Student: The target is an F-box associated domain-containing protein from Pooideae, a grass subfamily, or possibly one domain of it.

Its sequence: MPAPFTKAEKIKSYALHPDGHTIFVSSYTSEVIAGTFSFDTKNCEWRRHGDWMLPFELEGYFDAELDAWVGLHLDGYICSCQVPSLSSSSSTLQQPKWKIAKDHKMWNPWYQLARGRGPTLTYMVNSRFFLVDCLAADGLEFQDAFGDSCGCVLNMTTFRLSYDREGNLKIKDRNTTSCRVSKQLSTFSPVAFWM

The starting 86-residue minibinder: GFIFIFDNGVEFKIDGDDDEEIEELVEKRFKRFKKLLEALKQIAKSLTDEEREAFLDTFLKVIPNPRFKQQIEKIYKEFKKEKEKK

Structure prediction before any mutation:
């Protein structure tokens, strides 16, 4: 299969499949339809899975306990997405089922529109995650939060995900810590190091 | 402790995990990073020059990790050098 990317397409999200050698990529055009594709590094082949998109933005993280990819949904929620099985010879797959954790809106998507980038999700271990978001300081509008005279407030939230007995995705053990920083953090991505 | 280091050098420590859990986290992140980089190198090999440029232009925009982004830019540079030699 030829590569799926043309000059008109934009990538929405990607995720490493738990098989460890296949990357999934979702793309879209301004006019038309999403597509989800995978590249198998063992075969060096692209495969198209359908006209659907992965439900998360940016990177999705596989969590073995949830048996799902976890990522950020556009509406400010954490989501989980079933991972497609690749054992089938079928050229297309049904869109995976996915859920959002409706119990907590984790960030404000309006800041993503204004800043040009949203929060950052990092996978820790054992269904634990770390979310970093930059908020305006108290009483400031978005423009003032990124001006010369103020900084922003980093909200750093750790949390765990699980499914309840009804199969609903839930956020647990949520802990938020805030830190005031200089405005130069209008573009930031945390990198975790073990020390 | 478990430490996050931001682009500006700010550090944020998370308490409560034992050393084995933290070592597992670091190993898992490194292993995942290597697998993603290898996949992108293989993707670059599979693309024509035009497809590679289109892929890079749009893929870099969705990468949240700046160190990962830098590694991908290095891959793109290497393929431009090979193109110029051929």
């Amino acid at each position: 299969m030829p590569a799926p990317f043309t000059k008109a397409e934009k990538i929405k999200s990607y995720a490493l499949h738990p098989d460890g050698h296949t990357i999934f990529v979702s793309s879209y055009t301004s006019e038309v339809i999403a597509g989800t594709f995978s590249f198998d590094t063992k075969n060096c082949e692209w495969r198209r899975h359908g006209d659907w998109m992965l439900p998360f933005e940016l990177e999705g993280y596989f969590d073995a306990e949830l048996d799902a990819w976890v990522g950020l949904h556009l509406d400010g929620y954490i989501c989980s997405c079933q991972v497609p099985s690749l054992s089938s010879s079928s050229s297309t797959l049904q869109q995976p089922k996915w859920k959002i954790a409706k119990d907590h809106k984790m960030w404000n998507p309006w800041y993503q529109l204004a800043r040009g980038r949203g929060p950052t999700l990092t996978y820790m271990v054992n269904s634990r995650f770390f979310l970093v978001d930059c908020l305006a300081a108290d009483g400031l509008e978005f423009q003032d939060a990124f001006g010369d005279s103020c900084g922003c407030v980093l909200n750093m939230t750790t949390f765990r995900l699980s499914y309840d007995r009804e199969g609903n995705l839930k956020i647990k053990d949520r802990n938020t810590t805030s830190c005031r920083v200089s405005k130069q953090l209008s573009t930031f991505s945390p990198v975790a190091f073990w020390m | 402790g478990f430490i996050f280091i931001f682009d500006n050098g700010v550090e944020f420590k998370i308490d409560g995990d034992d050393d084995e859990e933290i070592e597992e986290l670091v190993e898992k992140r490194f292993k995942r990073f290597k697998k993603l980089l290898e996949a992108l190198k293989q993707i670059a090999k599979s693309l024509t020059d035009e497809e590679r440029e289109a892929f890079l232009d749009t893929f870099l925009k969705v990468i949240p990790n700046p160190r990962f982004k830098q590694q991908i830019e290095k891959i793109y540079k290497e393929f431009k050098k090979e193109k110029e030699k051929k």

What is the site like?

Tutor: It is largely hydrophobic and built from strands. The binder's first strand pairs with the target's Val191 and Phe193, while its first two helices cover target residues including Ile11, Tyr14, Phe39 and Trp46. All structures and outcomes here are computed, not measured.

Student: If the starting design acquires I3V and Q42A, which way does binding move?

Tutor: Upward, the prediction says, so this variant becomes the parent sequence. Val3 keeps isoleucine's backbone hydrogen bond to target Phe193 and its contact with Met195. In the first helix, Ala42 meets target Phe39 and Thr41 as glutamine does. Binder Lys28 newly reaches target Val125, but the contacts hardly explain the gain.

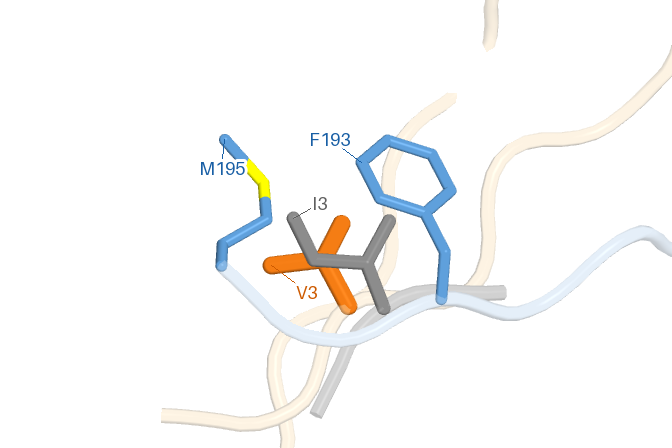
I3V beside target Phe193 and Met195, with the old side chain gray, the new one orange and target residues blue. In every panel, a dashed line is a polar contact in that particular model; the text counts only contacts that most of the models share.

Student: Do D7K and A54V improve binding, or are they a liability?

Tutor: They are a predicted liability. In the loop after the first strand, Asp7 rests against target Ser189, whereas lysine only grazes it and Thr187. In the second helix, Val54 adds target Thr6 to alanine's contact with Lys7. The looser loop contact may outweigh that addition.

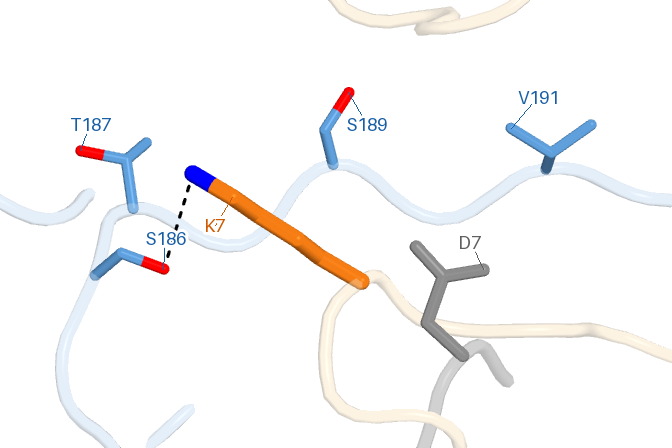
D7K with target Ser186, Thr187, Ser189 and Val191.

Student: Rank K35V with T58I against the parent sequence.

Tutor: The parent is predicted to bind far more strongly, and the variant finds no reliable placement. Binder Lys35 lies against target Leu16 and Gly20, and binder Thr58 hydrogen-bonds to the backbone of target Ile11. Isoleucine lacks a hydroxyl for that bond, one possible cause.

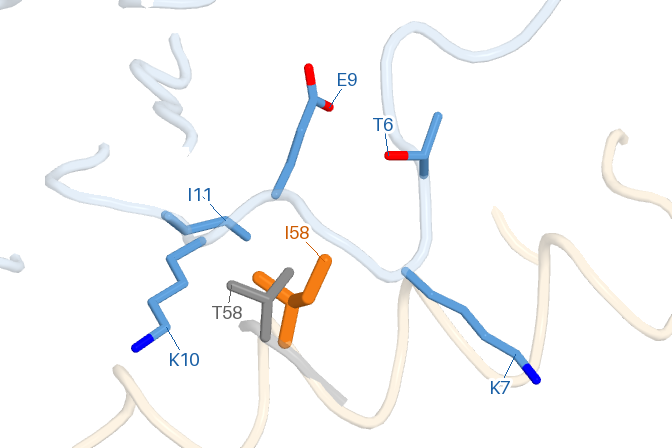
T58I near target Thr6, Lys7, Glu9, Lys10 and Ile11.

Student: Suppose the parent acquires V10P and F55L. Where does binding go?

Tutor: Sharply downward, most likely, with no dependable complex modelled. Val10, in the binder's second strand, touches target Leu154 and Cys179, while Phe55, in its second helix, covers target Phe5 and Ile11. Proline could disrupt the strand, and leucine could underfill the ring's space.

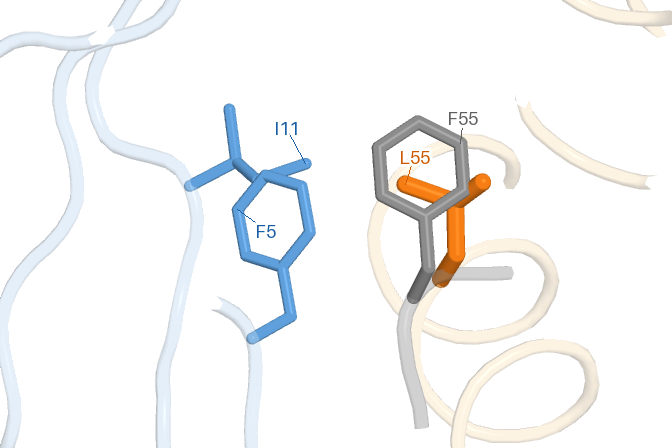
F55L beside target Phe5 and Ile11.

Student: Do F30R and P66F help or hurt?

Tutor: They improve predicted binding, and both are kept. Binder position 30 has no lasting target contact with either residue. In the third helix, Pro66 only brushes target Ser189, whereas phenylalanine settles against Ser189 and Val191. That added surface plausibly helps, though neither swap is tested alone.

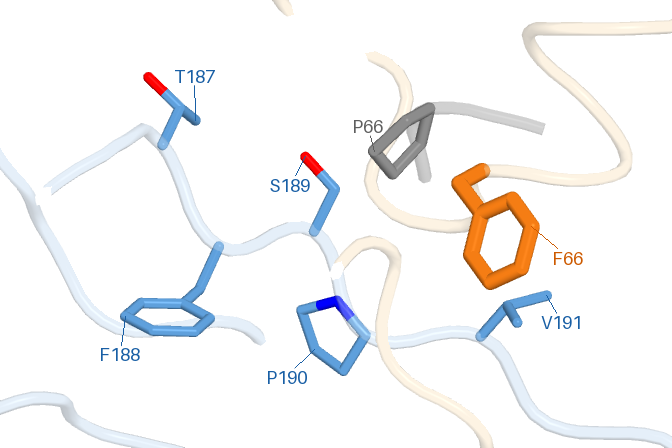
P66F along target residues Thr187 to Val191.

Student: Which binds more strongly, the new parent or a variant with F6I and I43M?

Tutor: The parent, by prediction. In the first strand, Phe6 reaches target Val132, Leu154, Met156 and Pro190. Isoleucine gains Phe188 but loses Leu154 and Met156, perhaps being too short. Binder Met43 adds target Ile23 to isoleucine's Phe39 and Trp46 contacts. Binder Glu21 also loses its salt bridge to target Arg128.

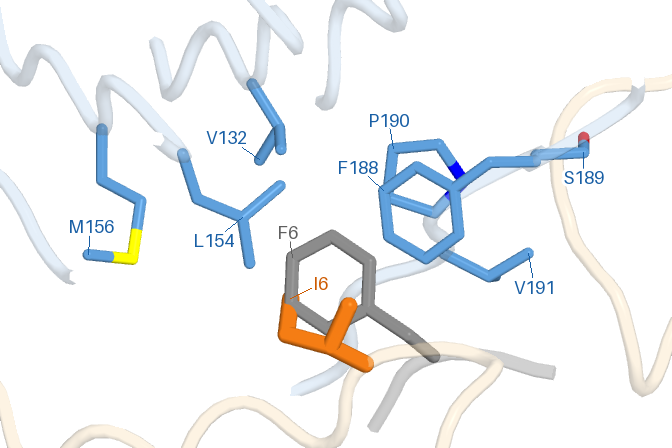
F6I among target Val132, Leu154, Met156 and Phe188 to Val191.

Student: With D7E and P64R, which direction would binding take?

Tutor: Upward, most likely, and both carry forward. Asp7 scarcely reaches target Thr187, but the longer glutamate hydrogen-bonds to it and touches Leu185. In another binder loop, Arg64 trades proline's contacts with target Tyr14 and Glu59 for Leu58 and hydrogen bonds to Thr120 and the Phe188 backbone. Both loops seem better anchored.

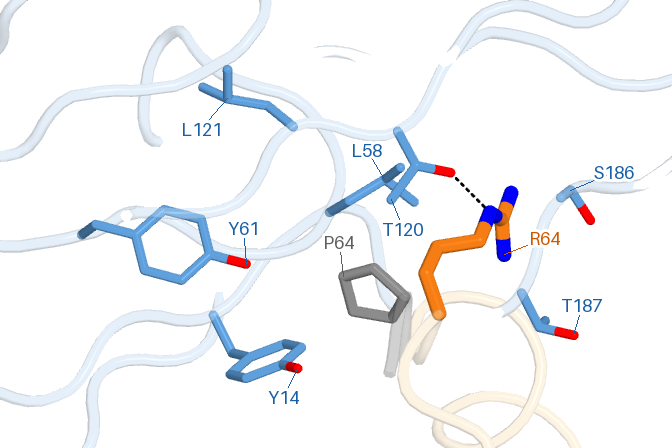
P64R with target residues including Tyr14, Leu58, Thr120 and Thr187.

Student: Are V3L and F59E an improvement or a liability?

Tutor: A large liability in the model, and the binder shifts. The backbone partner of binder position 3, target Val191 in this parent, becomes Phe193. In the second helix, Phe59 lies against target Ile11 and Tyr14, while glutamate holds no stable contact. A charge probably suits that hydrophobic patch poorly.

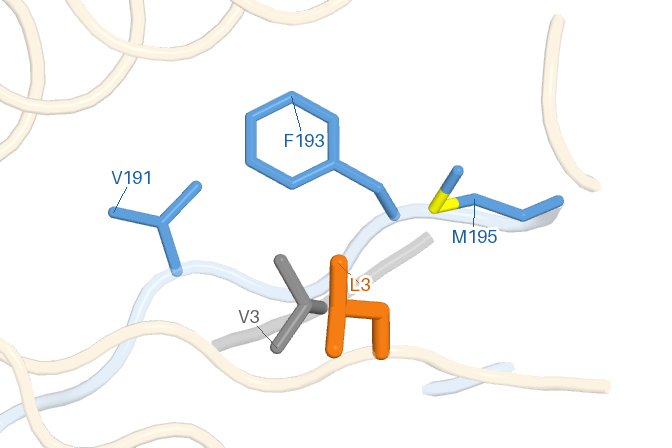
V3L beside target Val191, Phe193 and Met195.

Student: How does F4L with I43G rank against the parent?

Tutor: The variant appears stronger in the prediction and becomes the parent. Leu4 keeps phenylalanine's contacts with target Phe130 and Pro190 but exchanges Thr122, Met124 and Phe188 for Val132, Met156 and Ala192. Gly43 replaces isoleucine's packing against target Phe39 and Trp46 with a backbone hydrogen bond to Trp46. Binder Gly1 now pairs with target Met195. Smaller side chains may let the binder reseat.

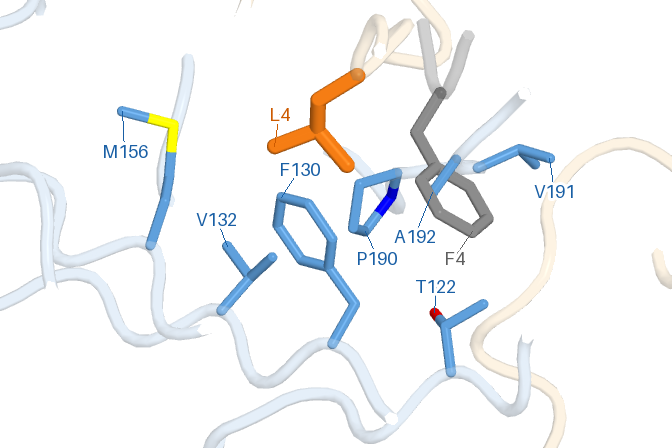
F4L amid target residues including Phe130, Val132, Met156 and Ala192.

Student: If it then acquires F2W and V3N, where does binding move?

Tutor: Probably nowhere. The prediction stays about flat, so the parent stands. Trp2 keeps phenylalanine's contacts with target Met124 and Trp194, trading Phe130 and Thr158 for Val125, Ala192 and Phe193. Asn3 loses valine's packing against target Phe193 but retains the backbone bond. Gains and losses may cancel.

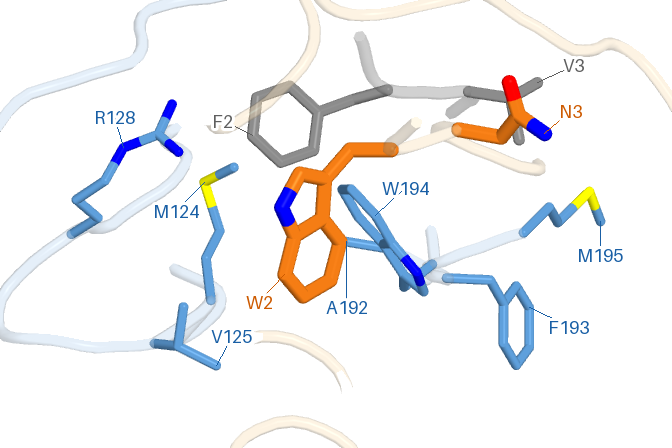
F2W and V3N near target Met124, Val125, Arg128 and Ala192 to Met195.

Student: Do A39W and G43W help binding or hinder it?

Tutor: They are predicted to hinder it severely, leaving no trustworthy binding arrangement. In the first helix, Ala39 sits against target Ile23 and Gly43 bonds to target Trp46. Such a close approach probably cannot accommodate both tryptophans.

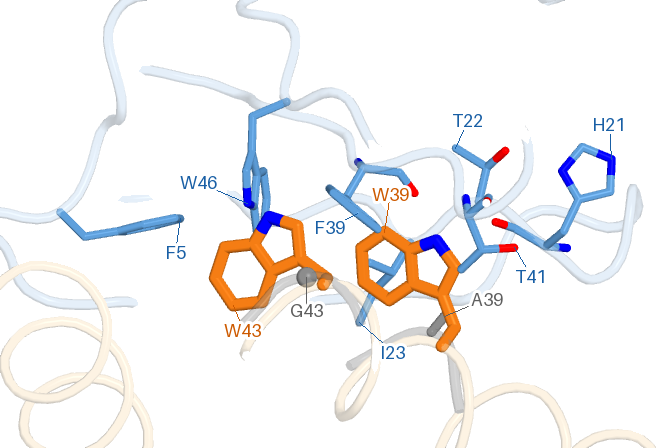
A39W and G43W laid onto the parent's pose, near target residues including Ile23, Phe39 and Trp46.

Student: Rank F2M with E7F against the parent.

Tutor: The parent is expected to bind much more strongly, and the variant's position is uncertain. Binder Phe2 spans target Met124, Phe130, Thr158 and Trp194. Binder Glu7 now touches target Phe188 and pairs with the Ser189 backbone. Flexible methionine may replace the ring poorly, or phenylalanine may unsettle the loop.

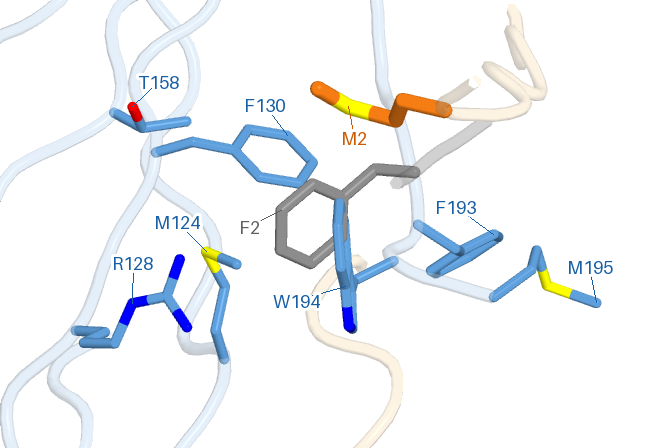
F2M with target residues including Met124, Phe130, Thr158 and Trp194.

Student: Which way would I14W and V62L move binding?

Tutor: Downward, most likely. In the second strand, Trp14 keeps isoleucine's contact with target Phe130 but exchanges Met156 and Thr177 for Met124 and Thr158. Binder Leu62 meets target Ile11, Tyr14 and Leu58, just as valine does. Extra bulk may displace neighbors, since binder Phe12 loses target Leu154 and binder Leu36 loses target Leu16.

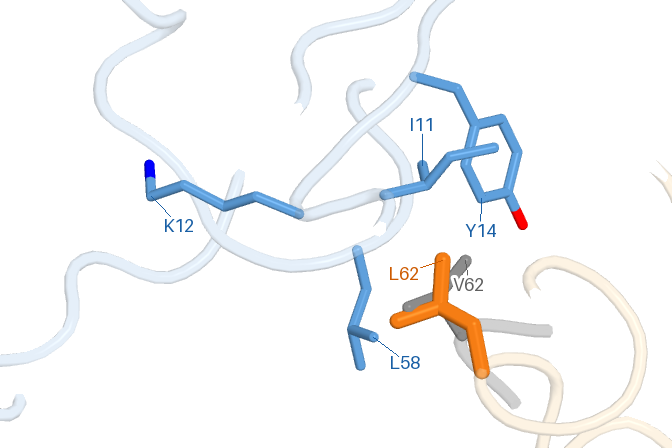
V62L beside target Ile11, Lys12, Tyr14 and Leu58.

Student: Are F6Y and F68T a benefit or a liability?

Tutor: A major predicted liability, with no convincing docked structure. Binder Phe6 now sits among target Leu154, Leu185, Phe188 and Pro190, where tyrosine could bury a hydroxyl unfavorably. In the third helix, Phe68 touches target Tyr14, which small, polar threonine might not reach.

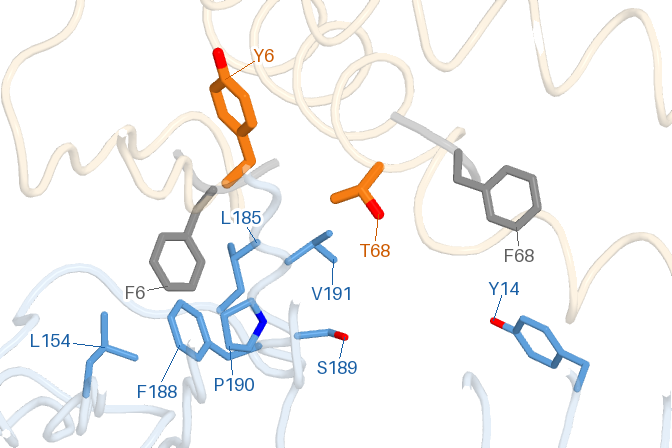
F6Y and F68T with target Tyr14, Leu154, Leu185 and Phe188 to Val191.

Student: Which binds more strongly, the parent or a variant with R64W and N65T?

Tutor: The parent, by a wide predicted margin, and the variant cannot be placed with confidence. Despite the like charge of nearby target Arg117, binder Arg64 hydrogen-bonds to target Thr120 and the backbones of Gly118 and Pro119. Tryptophan is unlikely to reproduce that network. Binder Asn65 only skims target Pro190 and Val191, though changing it could reshape the loop.

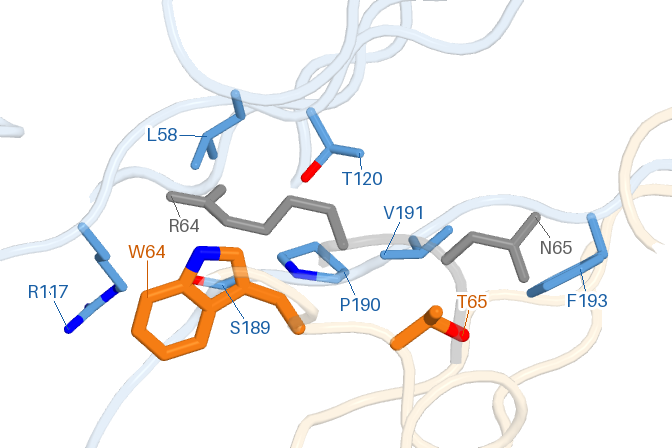
R64W and N65T near target residues including Arg117, Thr120, Pro190 and Val191.

Student: Which design is best overall?

Tutor: The current parent, carrying I3V, F4L, D7E, F30R, Q42A, I43G, P64R and P66F. It has a confidently modelled interface and is predicted to bind far better than the start.

Its sequence: GFVLIFENGVEFKIDGDDDEEIEELVEKRRKRFKKLLEALKAGAKSLTDEEREAFLDTFLKVIRNFRFKQQIEKIYKEFKKEKEKK

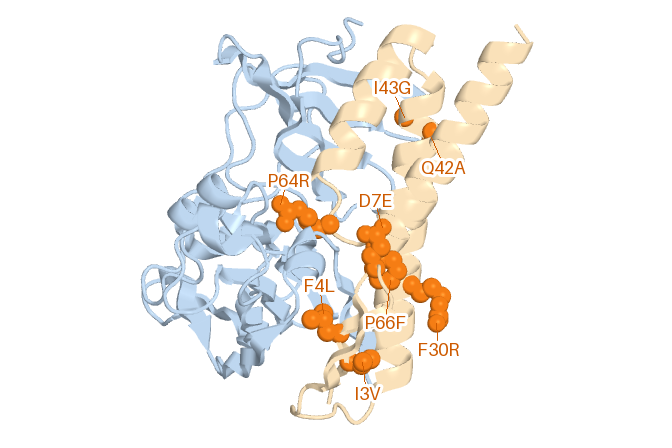
The final complex, with the target pale blue, the binder pale orange and side chains that differ from the start as orange spheres.

Student: So what does this target want from a binder?

Tutor: The swaps come in pairs, so individual preferences are inferences. The predictions favor a binder strand paired along target Ser189 to Met195, with an aromatic ring at binder position 2, leucine at 4 and phenylalanine at 6 against the hydrophobic surface. Binder position 3 seems more forgiving, perhaps because it bonds through its backbone.

They also favor small residues at binder positions 39, 42 and 43, facing target Ile23, Phe39 and Trp46. The target's Phe5, Ile11 and Tyr14 patch suits binder Phe55, Phe59, Val62 and Phe68, with Thr58 supplying a hydrogen bond. The target's loops suit binder Glu7, Arg64 and Phe66.

The predictions argue against crowding the first helix's contact face, putting proline in the second strand, placing charged or polar groups on the hydrophobic patches, and giving up the hydrogen bonds at binder positions 58 and 64.